# Substitutions in a nanobody directed at a CBS domain-containing protein

The target was a CBS domain-containing protein from Bacillota.

Target sequence: MHSRFVTLNGDEEVGVALNTMNERRVNGAPVVDKDNNLIGIVVKHDLYKFLTERGRYPKYPLDRAMTYKVITATEDEDIVTVAKRLRRHDIMAVPVVDGLKVIGLVSLEDIVDYFINQNTNE

Starting nanobody, numbered sequentially rather than by an antibody scheme: QVQLVESGGGLVQAGGSLRLSCGASGTLSSNTIMGWYRQASGKQRELVASILYGGYTRYADSVKGRFTISRDNAKNTVYLQMNSLKPEDTAVYYCKAESRLLDDEDEYWGQGTQVTVSS

Co-folded model of the target and the binder:
């Protein structure tokens, strides 16, 4: 189960990443290296908070503002299991990975939409 | 479960170089972050450098450009090449292995190796 998502590179600037997230209308994004290996995750709120701290500015590398400890999911996982994982850790989205590679993103919003569709089309 | 053994520390004059090695026993998963931390006398332990399984690196600002971290996943070994050493780099250097997964709180530390840089 995959949603619309955007990946960001760890060496891009925080300001550029925010602009990308605003343009693509996403609140969270996996951060990847040049080989599309997952290296972290960022949420828009955390980037804005990062920029409010003294001495921080938009040209900082994204990898200084990202969260490197991640929760992930795999493509074959049950949606309820993923939902429980999101809720247990109080997080809004998890990357979907195949080995090291990012192949998608699953958010609470996606899960809600999934169940809405199940109950309206059955 | 995982044991880490550091080597390569010692006494060196300012401007010199050292290469630290850290070997891990057992199998490290692709979710393992390897890193070097240091603790100078009377100070808190701080990150020096870390490296993900796929090779992505992070460095403390104080060592960027002078230190290089690398890893050999086949040998379960991480290295720290330290060039242009300064007296401020004097510390006990610790190897760390940890999961990048938030719900896996396992972390492993080596016993440390002393690096002393004389002026």
């Amino acid at each position: 189960m995959h949603s619309r998502f955007v990946t960001l590179n760890g060496d891009e600037e925080v300001g550029v990443a925010l602009n990308t997230m605003n343009e693509r209308r996403v609140n969270g994004a996996p951060v990847v290296d040049k080989d599309n290996n997952l290296i972290g995750i960022v949420v828009k709120h955390d980037l804005y908070k990062f920029l409010t701290e003294r001495g921080r500015y938009p040209k900082y590398p994204l990898d200084r503002a990202m969260t490197y400890k991640v929760i992930t999911a795999t493509e074959d996982e049950d949606i309820v299991t993923v939902a429980k994982r999101l809720r247990r850790h109080d997080i809004m989205a998890v990357p979907v990975v195949d080995g090291l590679k990012v192949i998608g993103l699953v958010s609470l919003e996606d899960i809600v939409d999934y169940f809405i569709n199940q109950n309206t089309n059955e | 479960q995982v044991q880490l053994v550091e080597s390569g520390g010692g006494l060196v004059q300012a401007g010199g170089s050292l290469r630290l090695s850290c070997g891990a026993s057992g199998t490290l998963s692709s979710n393992t972050i390897m890193g070097w931390y240091r603790q100078a006398s009377g100070k808190q332990r701080e990150l020096v450098a870390s490296i993900l399984y796929g090779g992505y690196t992070r460095y403390a600002d104080s060592v960027k450009g002078r230190f290089t971290i690398s890893r050999d996943n086949a040998k379960n070994t991480v290295y720290l090449q330290m060039n242009s050493l300064k007296p401020e780099d004097t510390a006990v250097y610790y190897c760390k292995a940890e999961s990048r997964l938030l719900d896996d709180e396992d972390e492993y530390w080596g016993q440390g190796t002393q690096v002393t840089v004389s002026s």

All structures, and all effects of substitutions on binding, were computed rather than measured.

1. The first design changed the binder's glycine 54 to histidine in CDR2 and tyrosine 59 to lysine in the framework. Gly54 had grazed target Asp33, Asn37 and Leu100, and Tyr59 had grazed target Arg64. After these substitutions, the binder was predicted to lose affinity relative to the starting nanobody, which remained the current lead. His54 hydrogen-bonded to Asp33 and rested against Asn37 and Leu100, but binder Tyr53 and Arg100 lost their packing against target Leu100 and Leu38, respectively. Those losses may have outweighed the new contacts.

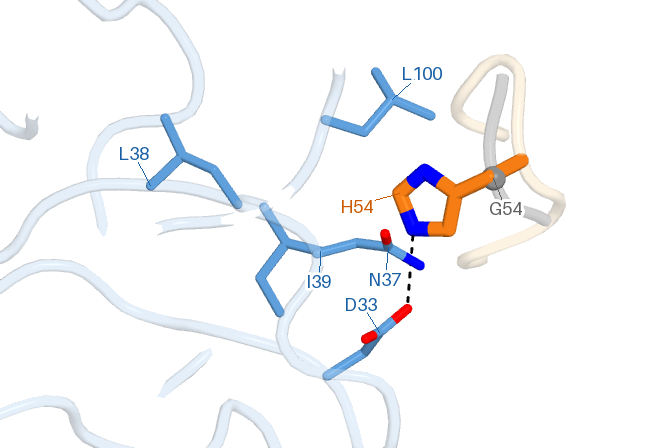
Glycine 54 to histidine, with the old residue in gray, the new in orange, and target Asp33, Asn37, Leu38, Ile39 and Leu100 in blue. Here and below, any dashes link polar atoms that lie close in one sampled model; the text follows the consensus of the predictions, so the two can differ.

2. In CDR3, leucine 102 to phenylalanine was paired with aspartate 103 to methionine. Leu102 had lain against target Lys69 and Ile71, sharing a backbone hydrogen bond with Val70, while Asp103 had scarcely reached target Ile71 and His89. This variant was predicted to bind far less strongly and was dropped. It could not be placed reliably on the target. A rigid ring at 102 may have fitted poorly, although removal of the aspartate could also have been responsible.

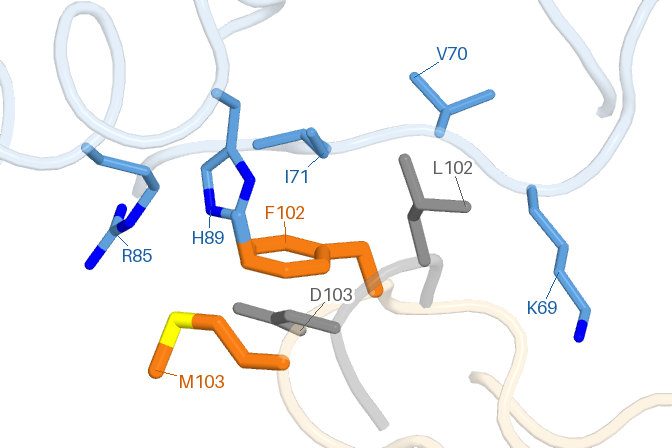
Leucine 102 to phenylalanine and aspartate 103 to methionine, near target Lys69, Val70, Ile71 and His89.

3. Leucine 102 to methionine altered only the residue lying along target Lys69, Val70 and Ile71. Compared with the current lead, this design showed about the same predicted affinity, and leucine was retained. Met102 preserved both the packing and the backbone hydrogen bond, suggesting that a flexible nonpolar chain of similar size could do the same work.

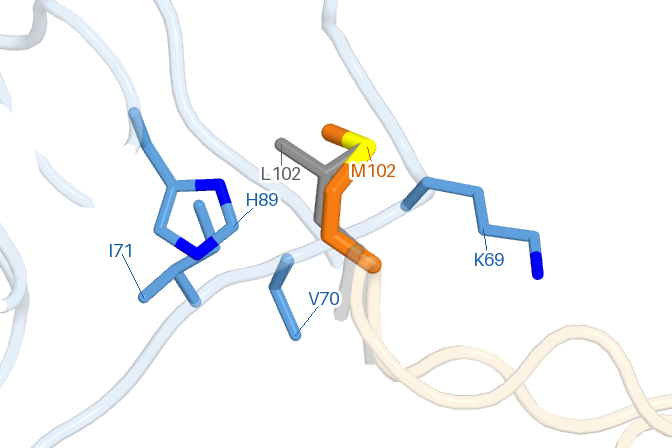
Leucine 102 to methionine, beside target Lys69, Val70, Ile71 and His89.

4. Serine 30 to glutamate in CDR1 accompanied arginine 100 to methionine in CDR3. Ser30 had brushed target Leu100, while Arg100 had packed against target Leu38 and Val70 and hydrogen-bonded to the backbone of each. With both substitutions, binding was expected to be better, and this design became the current lead. Glu30 packed against target Leu100, and Met100 against target Leu38 and Ile39, keeping the backbone bond to Val70. Methionine plausibly suited this nonpolar patch better than a charged group, but its contribution was not isolated.

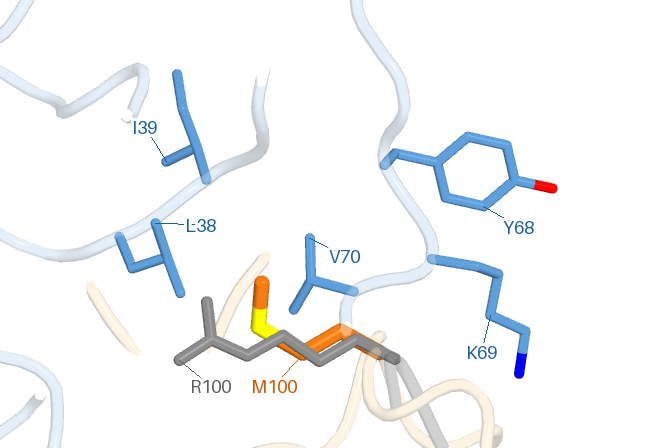
Arginine 100 to methionine, with target Leu38, Ile39 and Val70.

5. Serine 99 to glutamate and leucine 102 to isoleucine both fell in CDR3. The Ser99 backbone had hydrogen-bonded to target Lys69, and Leu102 had contacted target Lys69, Val70, Ile71 and His89. Introducing the pair gave far looser predicted binding, and neither was kept. No dependable model of the complex emerged. Either a long acidic side chain at 99 or branching near the backbone at 102 might have distorted the loop.

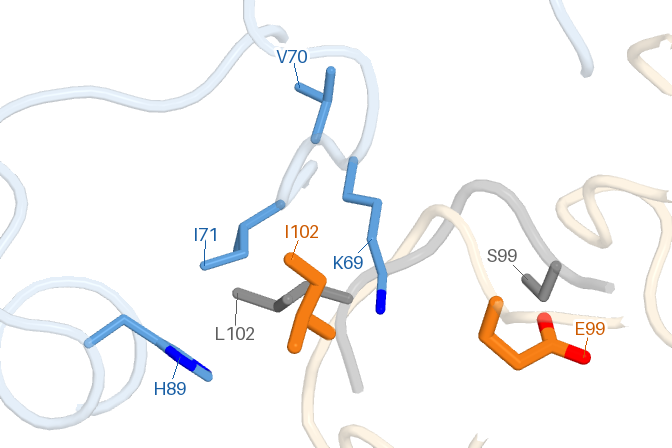
Serine 99 to glutamate and leucine 102 to isoleucine, near target Lys69, Val70, Ile71 and His89.

6. This design combined tyrosine 56 to valine in CDR2 with aspartate 103 to tyrosine. Tyr56 had packed against target Ile39 and Asp63, hydrogen-bonding to the latter, and in the current lead Asp103 had touched and hydrogen-bonded to target His89. After the substitutions, computed affinity fell sharply and the design was discarded. Its position on the target was uncertain. Valine was probably too short to replace the ring, though the change at 103 may have contributed.

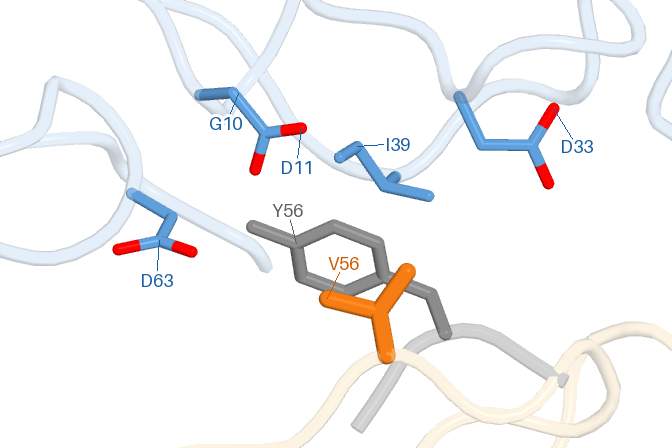
Tyrosine 56 to valine, with target Gly10, Asp11, Asp33, Ile39 and Asp63.

7. Tyrosine 59 to aspartate was made together with aspartate 104 to tryptophan in CDR3. The original residues had only skimmed target Arg64 and Lys69, respectively. The variant was predicted to bind much less strongly and was set aside. It yielded no trustworthy arrangement of the two chains, and such marginal original contacts did not explain so large a loss.

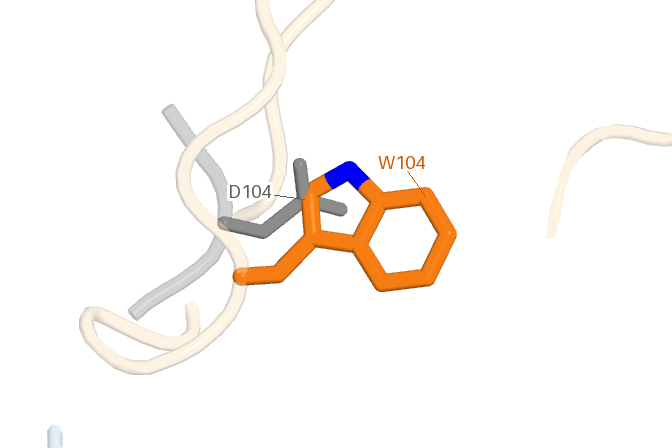
Aspartate 104 to tryptophan, with no target residue close enough to be drawn.

8. Aspartate 104 to tyrosine was a single substitution at the residue that just reached target Lys69. In comparison with the current lead, the binder showed a predicted loss of affinity, so aspartate stayed. Tyr104 remained peripheral, while binder Asp103 gained a salt bridge to target Arg85. The contacts did not account for the decline, although a negative charge near Lys69 may have been useful at a distance.

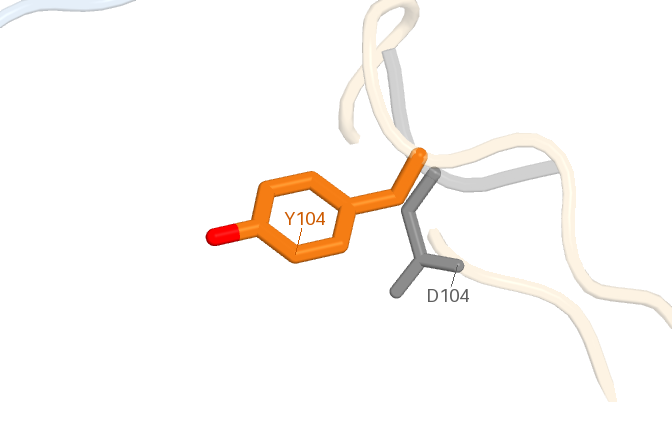
Aspartate 104 to tyrosine, with no target residue within drawing range.

9. Tyrosine 59 to isoleucine replaced the framework ring that had brushed target Arg64. With this substitution, binding was expected to be comparable, and the current lead was unchanged. Ile59 made no persistent contact with the target, which suggested that the ring had contributed little.

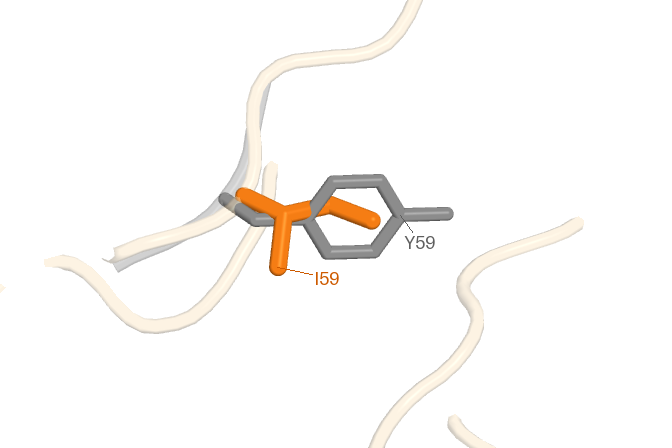
Tyrosine 59 to isoleucine, with no target residue near enough to appear.

10. Arginine 58 to tyrosine in CDR2 was combined with tyrosine 59 to arginine. Arg58 had lightly touched target Asp63 and Tyr68, and Tyr59 had lightly touched target Arg64. Introducing both left modelled binding roughly steady, and neither was adopted. Tyr58 packed against and hydrogen-bonded to Arg64, Arg59 stayed marginal, and binder Tyr53 lost its packing against target Leu100. The gain and the loss may have cancelled.

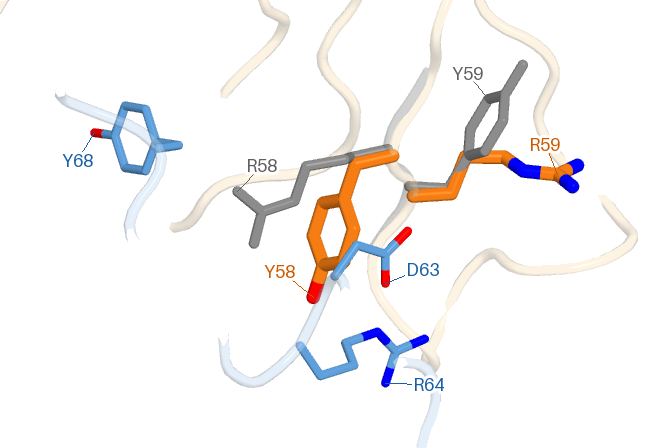
Arginine 58 to tyrosine and tyrosine 59 to arginine, near target Asp63, Arg64 and Tyr68.

11. In CDR1, glutamate 30 to threonine accompanied isoleucine 33 to phenylalanine. Glu30 had rested on target Leu100, whereas Ile33 had hardly met target Tyr68. After these substitutions, predicted affinity was lower, and the current lead stood. Phe33 packed against Tyr68, but Thr30 and binder Tyr53 did not pack against target Leu100, and binder Glu98 lost a salt bridge to target Lys69. These losses apparently outweighed both the aromatic contact and the separation of binder Lys64 from the like-charged target Arg64.

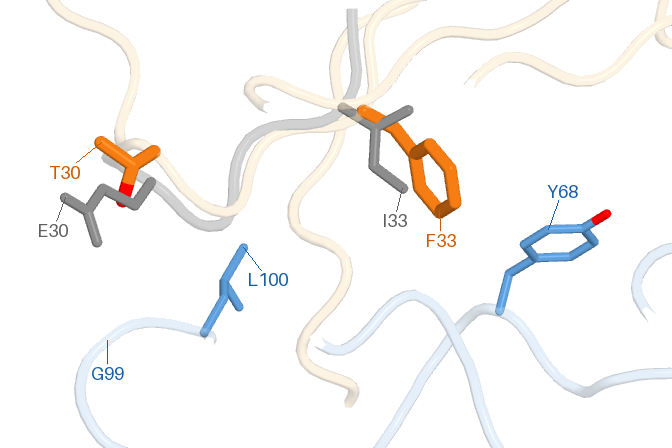
Glutamate 30 to threonine and isoleucine 33 to phenylalanine, with target Tyr68, Gly99 and Leu100.

12. Leucine 52 to isoleucine and tyrosine 56 to glycine altered CDR2 residues that had both leaned on target Ile39, with Tyr56 also engaging target Asp63. The variant was predicted to bind far more weakly and was not pursued. No reliable binding mode was found. Removing the ring probably uncovered Ile39, although altered branching at 52 could not be excluded as a cause.

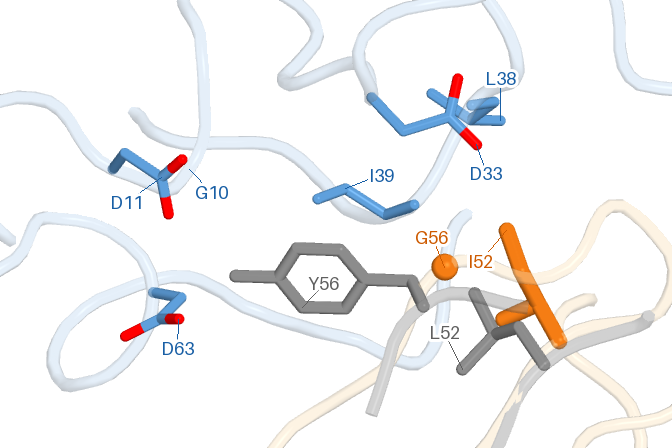
Leucine 52 to isoleucine and tyrosine 56 to glycine, near target Leu38, Ile39 and Asp63.

13. Serine 99 to glycine removed the side chain of a residue whose backbone had hydrogen-bonded to target Lys69. Compared with the current lead, the binder showed a large predicted loss of affinity, and serine was kept. The complex could not be modelled with confidence. Since glycine can form the same backbone bond, serine probably mattered by supporting the shape of CDR3.

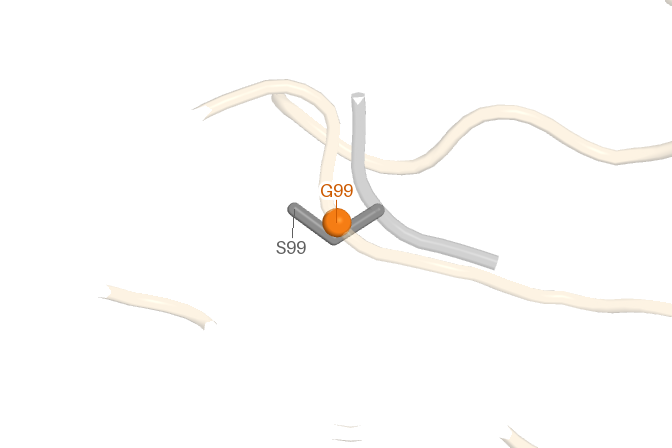
Serine 99 to glycine, with no target residue close enough to be shown.

14. Tyrosine 56 to tryptophan exchanged the ring that had covered target Ile39 and hydrogen-bonded to target Asp63. With this substitution, binding was expected to be better, and the design became the current lead. Trp56 lacked the hydrogen bond but packed against target Gly10 and Asp11 as well as Ile39 and Asp63. Binder Met100 gained packing against target Val70, and binder Lys64 no longer lay close to target Arg64. The broader indole ring probably filled this surface more completely.

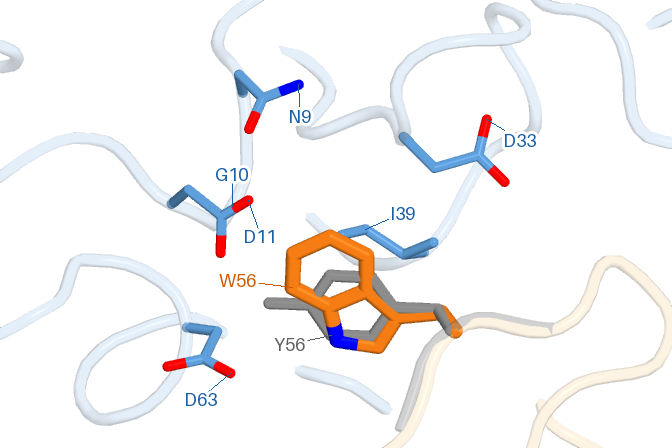
Tyrosine 56 to tryptophan, with target Gly10, Asp11, Ile39 and Asp63.

15. Arginine 58 to isoleucine was paired with leucine 102 to lysine. In the current lead, Arg58 had packed against target Tyr68, and Leu102 against target Lys69 and Ile71. Introducing them gave looser predicted binding, so both were dropped. Ile58 only grazed target Asp63, to which Trp56 gained a hydrogen bond, while Lys102 kept the leucine's contacts. The lost Tyr68 packing, or a positive charge beside Lys69, could have been responsible.

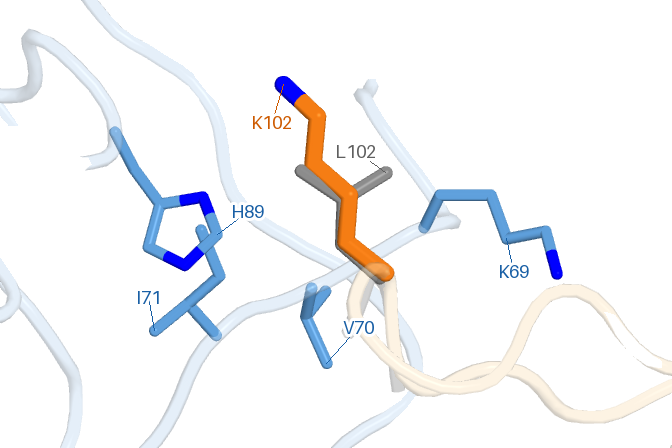
Leucine 102 to lysine, beside target Lys69, Val70, Ile71 and His89.

16. This design carried tryptophan 56 to arginine and methionine 100 to leucine. Trp56 had spanned target Gly10, Asp11, Ile39 and Asp63, and Met100 had met target Leu38, Ile39 and Val70. After the substitutions, computed affinity dropped steeply, leaving the current lead in place. No credible placement of the binder was obtained. Arginine may have been a poor replacement for an aromatic face despite the nearby aspartates, or branched leucine may have fitted less well than methionine.

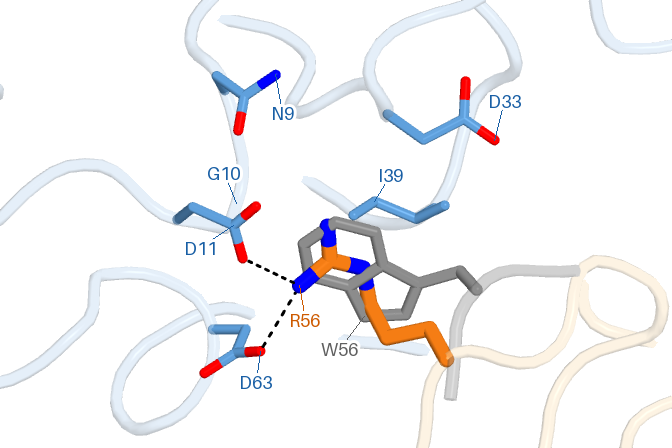
Tryptophan 56 to arginine, with target Gly10, Asp11, Asp33, Ile39 and Asp63.

17. Asparagine 31 to phenylalanine in CDR1 was combined with glycine 54 to arginine. Both original residues had brushed target Leu100, and Gly54 had also skimmed target Asp33 and Asn37. The variant was predicted to bind more strongly and became the current lead. Phe31 packed against Leu100 and Arg54 against Asn37. Binder Trp56 gained a hydrogen bond to target Asp63, though Met100 lost its packing against target Val70. Fuller coverage of this edge probably helped, but neither substitution was tested alone.

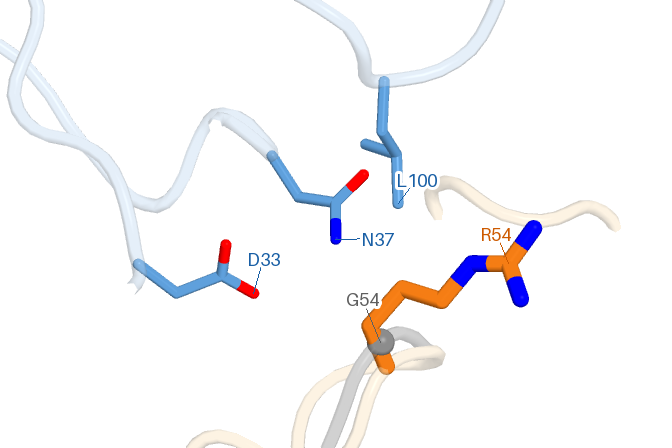
Glycine 54 to arginine, near target Asp33, Asn37 and Leu100.

18. Leucine 52 to methionine accompanied serine 99 to glutamate. Leu52 had rested on target Ile39, and the Ser99 backbone had bonded to target Lys69. In comparison with the current lead, this binder showed a severe predicted loss of affinity and was discarded. Its orientation on the target was unresolved. Every design lacking Ser99 had fared similarly, which pointed to that position without clearing Met52.

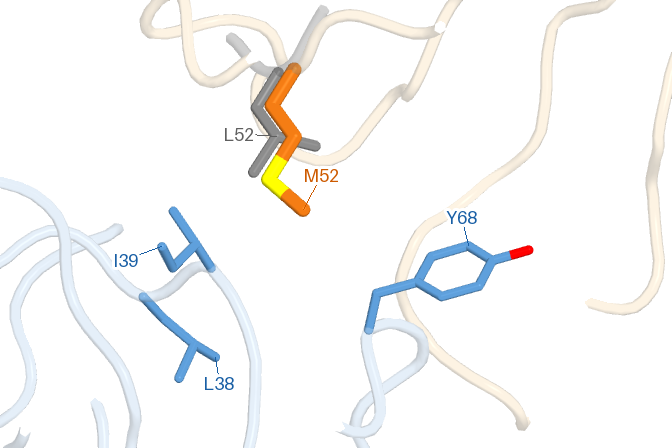
Leucine 52 to methionine, with target Leu38, Ile39 and Tyr68.

Design 17 was the best overall, with a confidently modelled interface and far better predicted binding than the starting nanobody. It carried serine 30 to glutamate, asparagine 31 to phenylalanine, glycine 54 to arginine, tyrosine 56 to tryptophan and arginine 100 to methionine.

Final sequence: QVQLVESGGGLVQAGGSLRLSCGASGTLSEFTIMGWYRQASGKQRELVASILYRGWTRYADSVKGRFTISRDNAKNTVYLQMNSLKPEDTAVYYCKAESMLLDDEDEYWGQGTQVTVSS

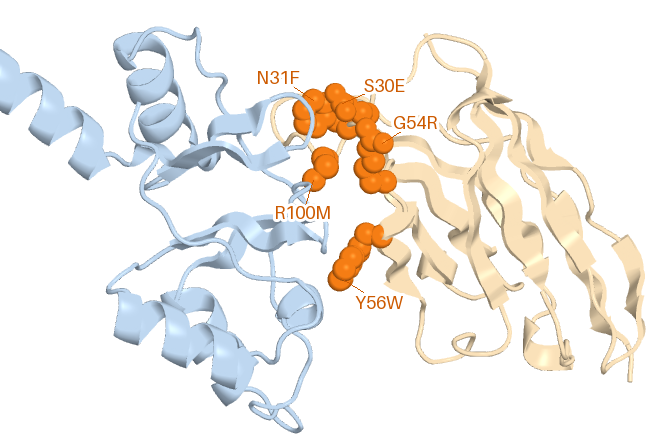
The final complex, with the target in pale blue, the binder in pale orange and the side chains that differ from the start as orange spheres.

The predictions favored a binder that covered target Leu38 and Ile39 while pairing its CDR3 backbone with target Val70. The clearest preference was for a large aromatic residue at binder position 56, where tryptophan was the only substitution to improve a design on its own. Leu52 and Met100 completed that nonpolar cover. In CDR3, the models favored serine at 99 and leucine or methionine at 102, flanked by acidic residues: Glu98 paired with target Lys69, Asp103 bonded to target His89, and aspartate outperformed tyrosine at 104. At the edge, Glu30 and Phe31 covered target Leu100 and Arg54 met target Asn37, although these three, like Met100, had been introduced only in paired substitutions.

The predictions argued against replacing Ser99 and, less certainly because other substitutions were present, against small or charged residues at 56 and aromatic, beta-branched or positive residues at 102. Position 59 offered no predicted gain, and a new contact was not by itself enough to improve a design, particularly when established ones were lost.